The target was Piccolo presynaptic cytomatrix protein from Callorhinchus milii, possibly a single domain of it.

Target sequence: MGEIKIAVKREMKTDGEQLVVEILQCRNITYKFKSPDHLPDLYVKLYVINVSSQKRVFKKKTRVCRHDREPSFNETFRFSLNPSGHSLQILLISNGGKFMRKTLIGEAYVWLDKVDLRKRAVNWHKLLVSSLDSQRALGTTTPLN

Starting binder sequence: NHLSPHERMIAMILEMINAILGVIEYFEDKMEDLEQQELEAQIAVALYGGDPEEVRRERRRRQRKMRMYKRMLRIFQRLLRIVQRILRMVRAQ

Here is the predicted structure of the unmutated complex.
């Protein structure tokens, strides 16, 4: 499936706490694309989820990294919230173009209560796939007959 | 590839369905983006305030876009149902 490198930390700003999430890079993406030589256009969708309510409270997307099986995004996202009781849902997505079906390559979850956020925590996370989560993550549940 | 004429027709209809689903996904993603923008605007007003006229204008703009995306979504969902019915009829042959 592959792995994605994520950095997380808590920052204290004059107007309150911030969760800082860096979407760094991917490696060992083994998803079966159209051909062995196909170079996909990949991006990451990031949700911040309140664990108790299970609501997606924030959504962000990286730029599309074109024609690259091991993209380096190196994007930083800042959220005004207390990270306690929240998780991250991280989705690696292949973009087929405007109006084209998107493909979920894999997803990872980061449980922020299990991470020491006082310092920048940098880790590789395994990307996993579920067919039910794949349909929900792409925002469509329209069935095919 | 040695598909029969019937199999080629089914494959073509499935490609049409896939294209329609891509359009539906596009509008659903845009609607989700608008919902997130409204949430972020509400949080910003709660934390930092804002010019009431500007806030109302931005909300109305997002509402207009939302209505447009909902109309487009309904059109393509209807088209999907029609094409799916055609597929069922072709498979019954």
């Amino acid at each position: 499936m592959g792995e994605i490198k994520i950095a997380v930390k808590r920052e204290m700003k004059t107007d309150g706490e911030q969760l800082v999430v860096e979407i760094l890079q991917c490696r060992n993406i083994t998803y079966k694309f159209k051909s062995p030589d196909h170079l996909p256009d990949l991006y990451v969708k990031l949700y911040v989820i309140n664990v108790s309510s299970q609501k997606r409270v924030f959504k962000k997307k990286t730029r599309v990294c074109r024609h690259d099986r091991e993209p380096s995004f190196n994007e930083t996202f800042r959220f005004s919230l207390n990270p306690s009781g929240h998780s991250l849902q991280i989705l690696l997505i292949s973009n087929g173009g405007k109006f084209m079906r998107k493909t979920l390559i894999g997803e990872a979850y980061v449980w922020l209560d299990k991470v020491d956020l006082r310092k920048r925590a940098v880790n590789w996370h395994k990307l996993l796939v579920s067919s039910l989560d794949s349909q929900r993550a792409l925002g469509t549940t329209t069935p095919l007959n | 590839n040695h598909l029969s004429p019937h199999e080629r027709m089914i494959a073509m209809i499935l490609e049409m369905i896939n294209a329609i689903l891509g359009v539906i996904e596009y509008f659903e993603d845009k609607m989700e983006d608008l919902e997130q923008q409204e949430l972020e605007a509400q949080i910003a007003v709660a934390l930092y305030g804002g010019d009431p006229e500007e806030v109302r204008r931005e909300r109305r703009r997002r509402q207009r876009k939302m209505r447009m995306y909902k109309r487009m979504l309904r059109i393509f969902q209807r088209l999907l149902r029609i094409v799916q019915r055609i597929l069922r009829m072709v498979r019954a042959q």

All structures and binding outcomes described here were predicted by computation, and none was measured.

The first mutant swapped the binder's E to W at position 25 and L to F at position 39. Model output showed greatly impaired binding. Binder E25 had formed a salt bridge with target R101, hydrogen bonded to the backbone of K102 and rested against T140, whereas L39 only grazed target V57. The mutant could not be placed reliably. Tryptophan is bulky and uncharged, so losing the salt bridge was a plausible cause, though the two swaps could not be separated.

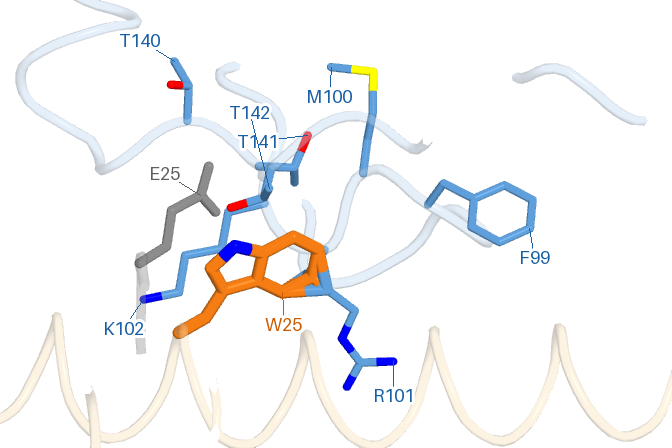
E to W at position 25 near target R101, K102 and T140, with the old side chain gray, the new one orange and target residues blue. Throughout, dashed lines are the polar contacts of just the one model drawn; some don't hold up in repeat predictions, and the text doesn't count them.

Swapping D to Y at position 29 and Y to K at position 48 was expected to weaken binding severely. Binder D29 had paired with K45, K59 and K61, lysines on the target's strands, and Y48 had hydrogen bonded to target D15. No dependable pose emerged. A small carboxylate suits a cluster of positive charges, and tyrosine probably could not stand in for it.

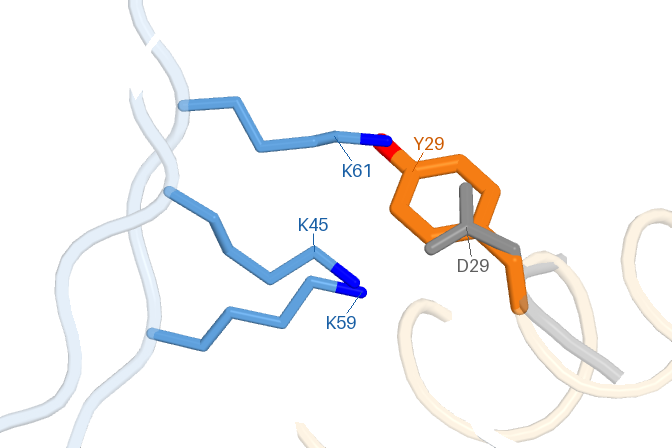
D to Y at position 29, overlaid on the earlier pose beside target K45, K59 and K61.

Adding E to F at position 40 and L to T at position 80 made predicted binding far weaker. Binder E40 had formed a salt bridge with target K60, while L80, on the second helix, lay against target T142. The mutant's placement was uncertain, perhaps because phenylalanine offered K60 no opposite charge.

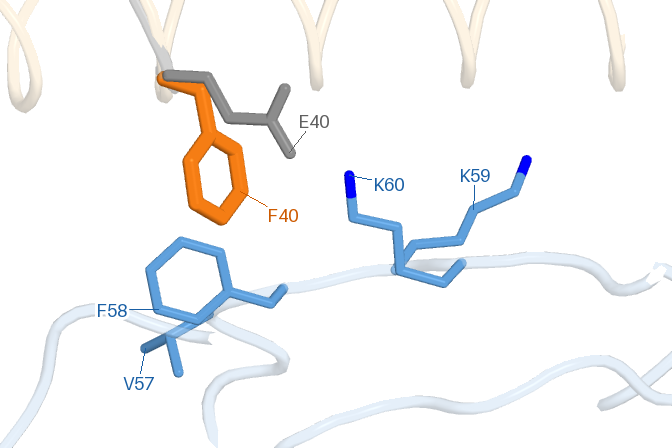
E to F at position 40, overlaid on the earlier pose near target F58 and K60.

For A to R at position 19 with E to Y at position 32, the model reported badly impaired binding. Binder E32 had hydrogen bonded to target Y47 and paired with K59, and A19 had only brushed target F99. No convincing complex formed. Removing an acid and adding a base both made the binder more positive, which likely suited this lysine-rich surface poorly.

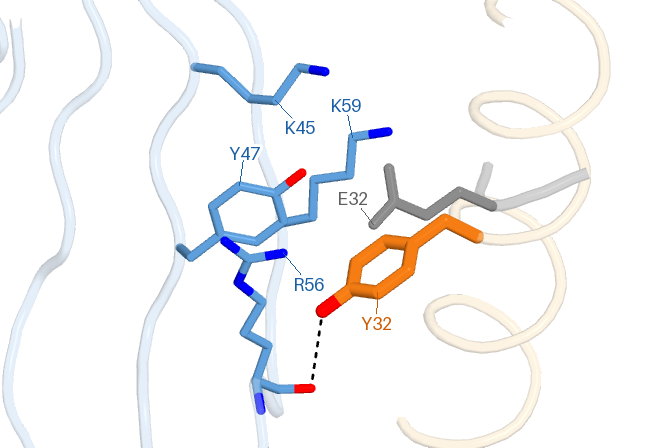
E to Y at position 32 among target K45, Y47, R56 and K59.

The mutant with D to E at position 33 and Q to F at position 84 was expected to bind far more weakly. Binder D33 had formed salt bridges with target K59 and K61, and Q84 had hydrogen bonded to the backbone of target P143. The new pose was unreliable even though the charge was preserved. Glutamate's extra length may have misplaced that charge, or phenylalanine's inability to make the hydrogen bond may have mattered.

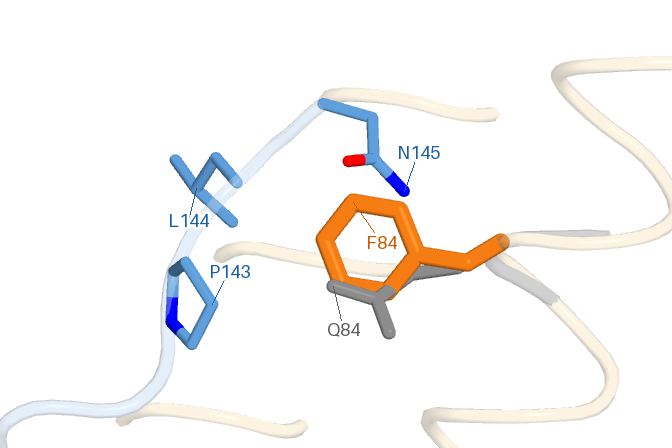
Q to F at position 84, overlaid on the earlier pose by target P143, L144 and N145.

Introducing L to Q at position 21 and L to A at position 39 made modelled binding weaker. Binder L21 had nestled against target R101, T142 and L144, and L39 lay at the edge of target V57. Again the pose was unresolved. Both swaps gave up hydrophobic surface, and leucine also favors a helix, so packing or folding could have suffered.

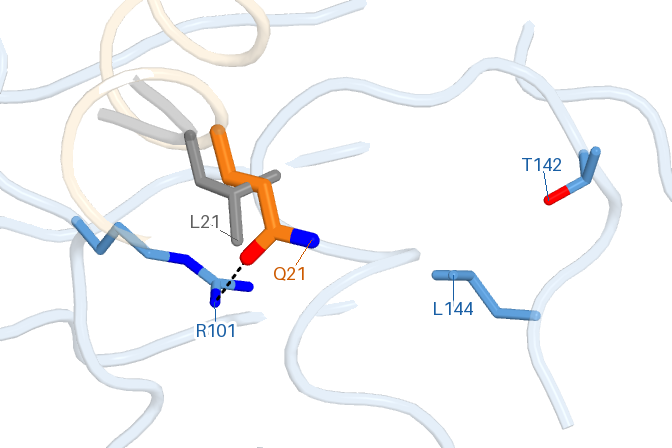
L to Q at position 21 beside target R101, T142 and L144.

Model output for K to E at position 30 and M to I at position 31 indicated improved binding, and this mutant became the working design. Neither position touched the target consistently before or after, so contacts did not explain the gain. One possibility was that a more negative binder was better attracted to the basic site.

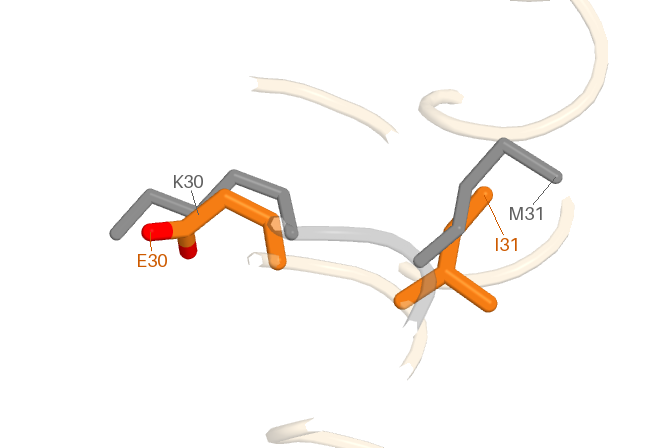
K to E at position 30 and M to I at position 31, with no target residue close enough to draw.

Swapping E to Q at position 40 and L to R at position 80 was expected to weaken binding sharply relative to the new working design. Binder E40 had paired with target K60 and L80 had touched T142, but the mutant found no trustworthy pose. Glutamine keeps glutamate's shape without its charge, hinting that the charge mattered. However, the added arginine could also have been responsible.

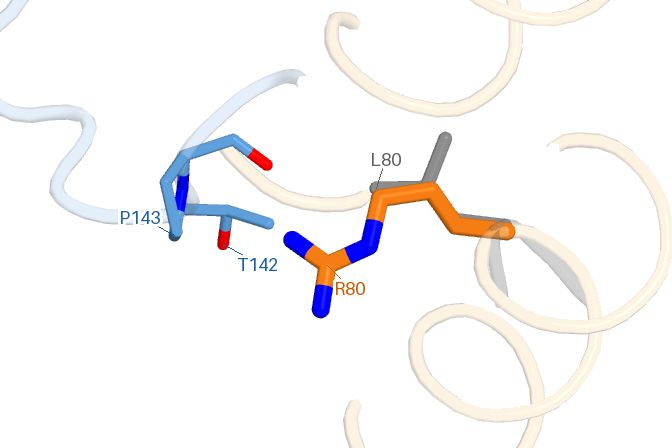
L to R at position 80, overlaid on the earlier pose next to target T142 and P143.

Adding E to Q at position 35 and Q to S at position 36 made predicted binding tighter, and both swaps entered the working design. Position 35 had no lasting contact in either form. Binder Q36 had leaned on target F58 and hydrogen bonded to the backbone of K59; serine kept that bond and packed against K59. Nearby, binder D33 gained packing with target K59, L39 with V57, and E40 with F58. The shorter side chain may have let the helix settle closer to the strand, although it was never tested alone.

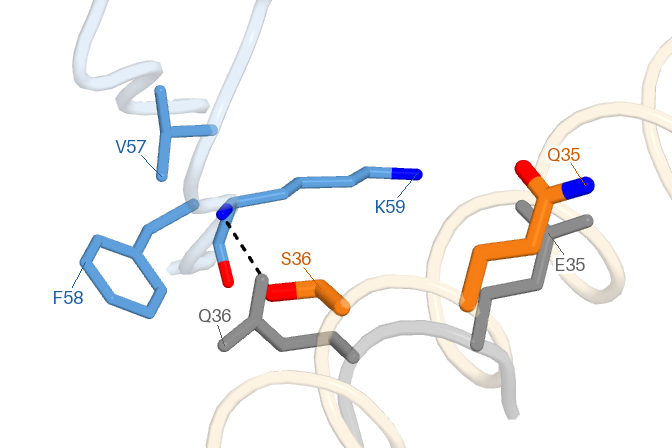
Q to S at position 36 and E to Q at position 35, near target V57, F58 and K59.

With E to D at position 25 and D to G at position 29, the model showed greatly impaired binding. Binder E25 had engaged target R101 and K102, while D29 paired with K45, K59 and K61. The mutant lacked a credible pose. Aspartate has less reach than glutamate, and glycine both removes a charge and tends to loosen a helix, so either swap could have hurt.

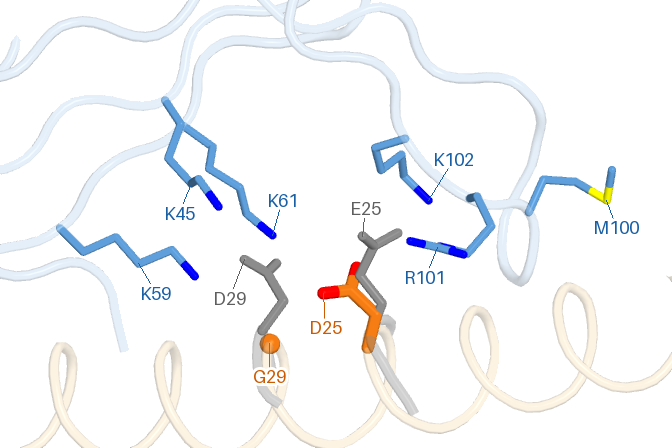
E to D at position 25 and D to G at position 29, overlaid on the earlier pose near target K45, K59, K61, R101 and K102.

The combination of N to D at position 18 and E to G at position 40 was expected to reduce binding drastically. Binder N18 had hydrogen bonded to target R101, and E40 had rested on F58 while pairing with K60. No reliable arrangement was found. Aspartate could in principle still engage arginine, making glycine the likelier cause.

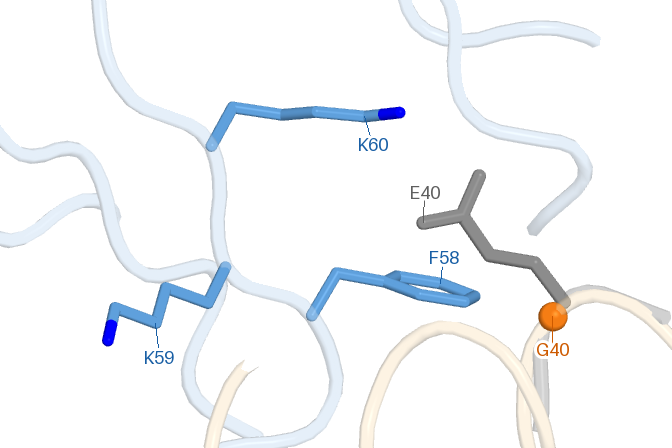
E to G at position 40, overlaid on the earlier pose beside target F58, K59 and K60.

Putting E to D at position 25 together with E to L at position 40 made computed binding far weaker, with no settled pose. Leucine might have packed on target F58 but could not replace the salt bridge to K60. Aspartate, meanwhile, may have been too short to reach both target R101 and the K102 backbone.

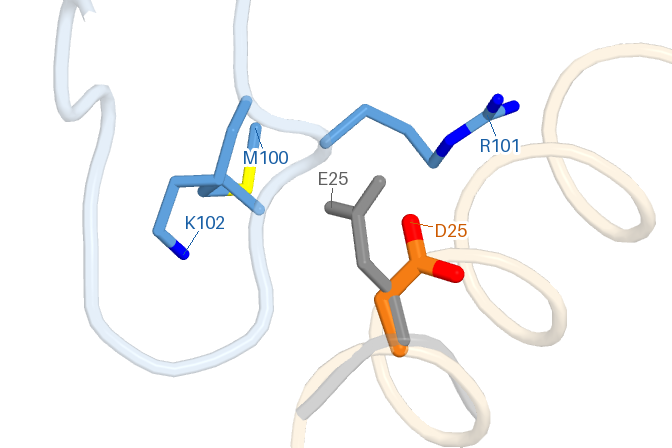
E to D at position 25, overlaid on the earlier pose by target M100, R101 and K102.

Model output for L to S at position 21 and Y to H at position 48 showed essentially unaltered binding, and the working design was retained. Serine still touched target R101, as leucine had. Histidine kept tyrosine's packing against target D15 and added a hydrogen bond to it, while binder N18 lost its bond to R101. These changes may have offset each other. Evidently the model did not strictly need a large hydrophobic residue at position 21.

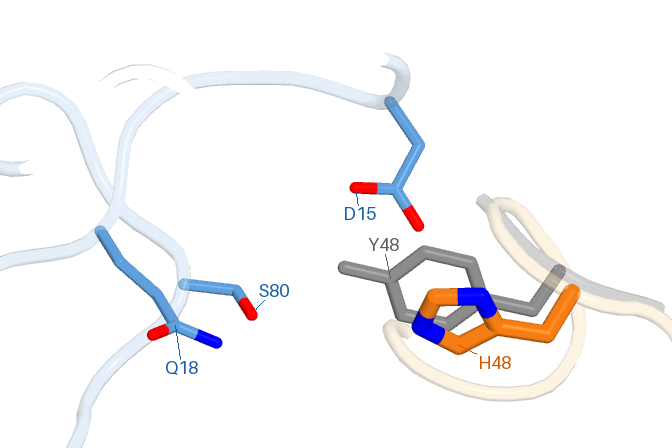
Y to H at position 48 near target D15, Q18 and S80.

Swapping Y to R at position 26 and E to I at position 32 was expected to weaken binding greatly. Binder Y26 had lain against target K98 and F99, and E32 had hydrogen bonded to Y47 and paired with R56 and K59. The binder shifted to a different pose, where R26 made no consistent contact and I32 met target I93, K102 and L104. Losing an aromatic ring and an acid probably removed support for the original placement.

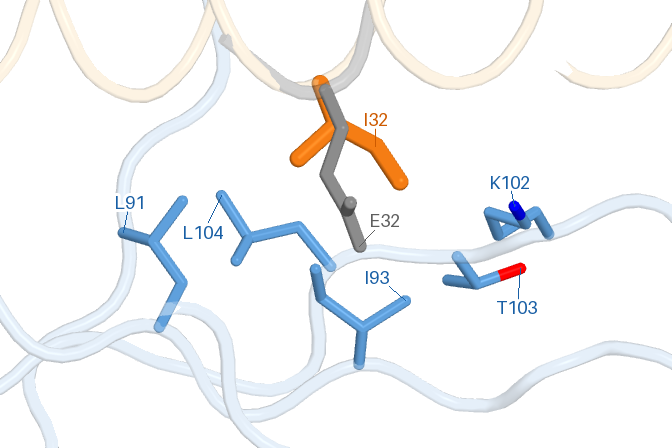
E to I at position 32 near target I93, K102 and L104, with the old binder overlaid on the new pose.

Adding L to E at position 21 and E to G at position 40 made predicted binding much weaker, and the pose was indeterminate. Binder L21 had touched target R101, a plausible partner for glutamate. Any benefit there apparently could not make up for losing E40's contacts with target F58 and K60.

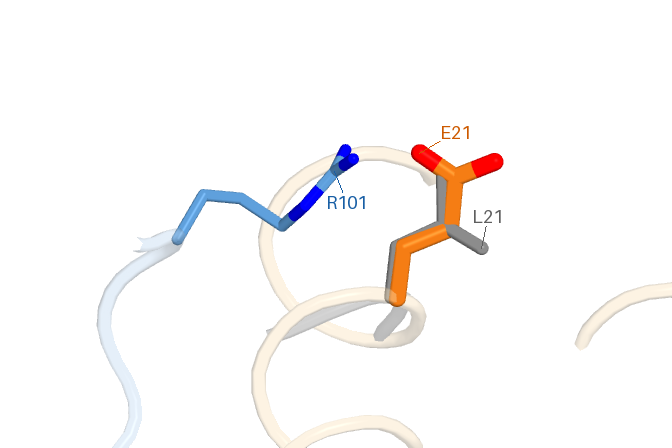
L to E at position 21, overlaid on the earlier pose beside target R101.

For F to Y at position 27 and E to L at position 28, the model reported improved binding, and the mutant became the working design. Neither position held a persistent contact just before or after these swaps. The contacts left the gain unexplained, though a change in the binder's own helix packing was conceivable.

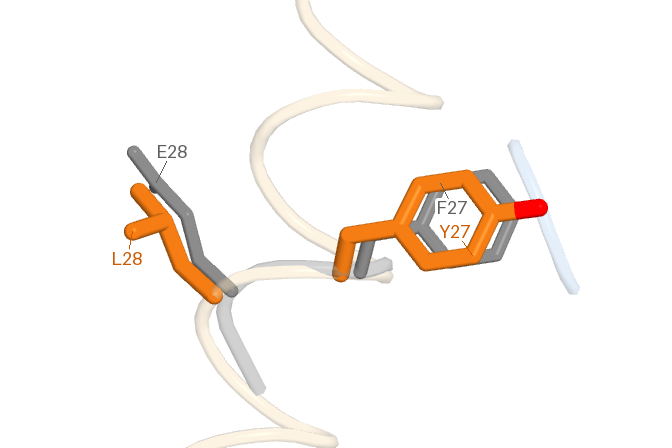
F to Y at position 27 and E to L at position 28, with no target residue close enough to draw.

That mutant was the best design overall, predicted to bind far better than the start and with a confidently modelled interface. It carried Y27, L28, E30, I31, Q35 and S36.

Final binder sequence: NHLSPHERMIAMILEMINAILGVIEYYLDEIEDLQSQELEAQIAVALYGGDPEEVRRERRRRQRKMRMYKRMLRIFQRLLRIVQRILRMVRAQ

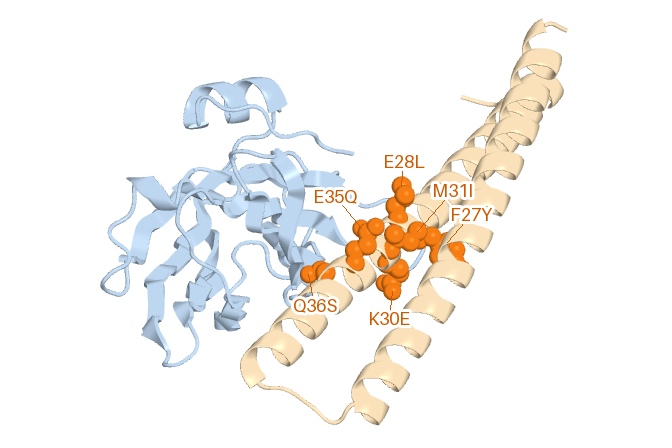
The whole final complex, with the target pale blue, the binder pale orange and side chains that differ from the start as orange spheres.

The predictions favored a helix presenting acids to the target's basic strands and neighboring loop. Binder E25 met target R101 and K102, D29 and D33 met the lysine cluster around K59 and K61, E32 met Y47, R56 and K59, and E40 met K60. Around these, binder V23 and Y26 covered target F99, L39 and I43 packed against F58, and N18 hydrogen bonded to R101. A small polar serine suited position 36, while positions 21 and 48 tolerated serine and histidine together.

The predictions argued against removing those acids, changing their length or replacing them with glycine or hydrophobic residues. Every mutant that altered one had far weaker modelled binding, although each carried a second swap, so no single acid was proven essential. The predicted gains came from keeping them intact while adjusting nearby positions on the same helix.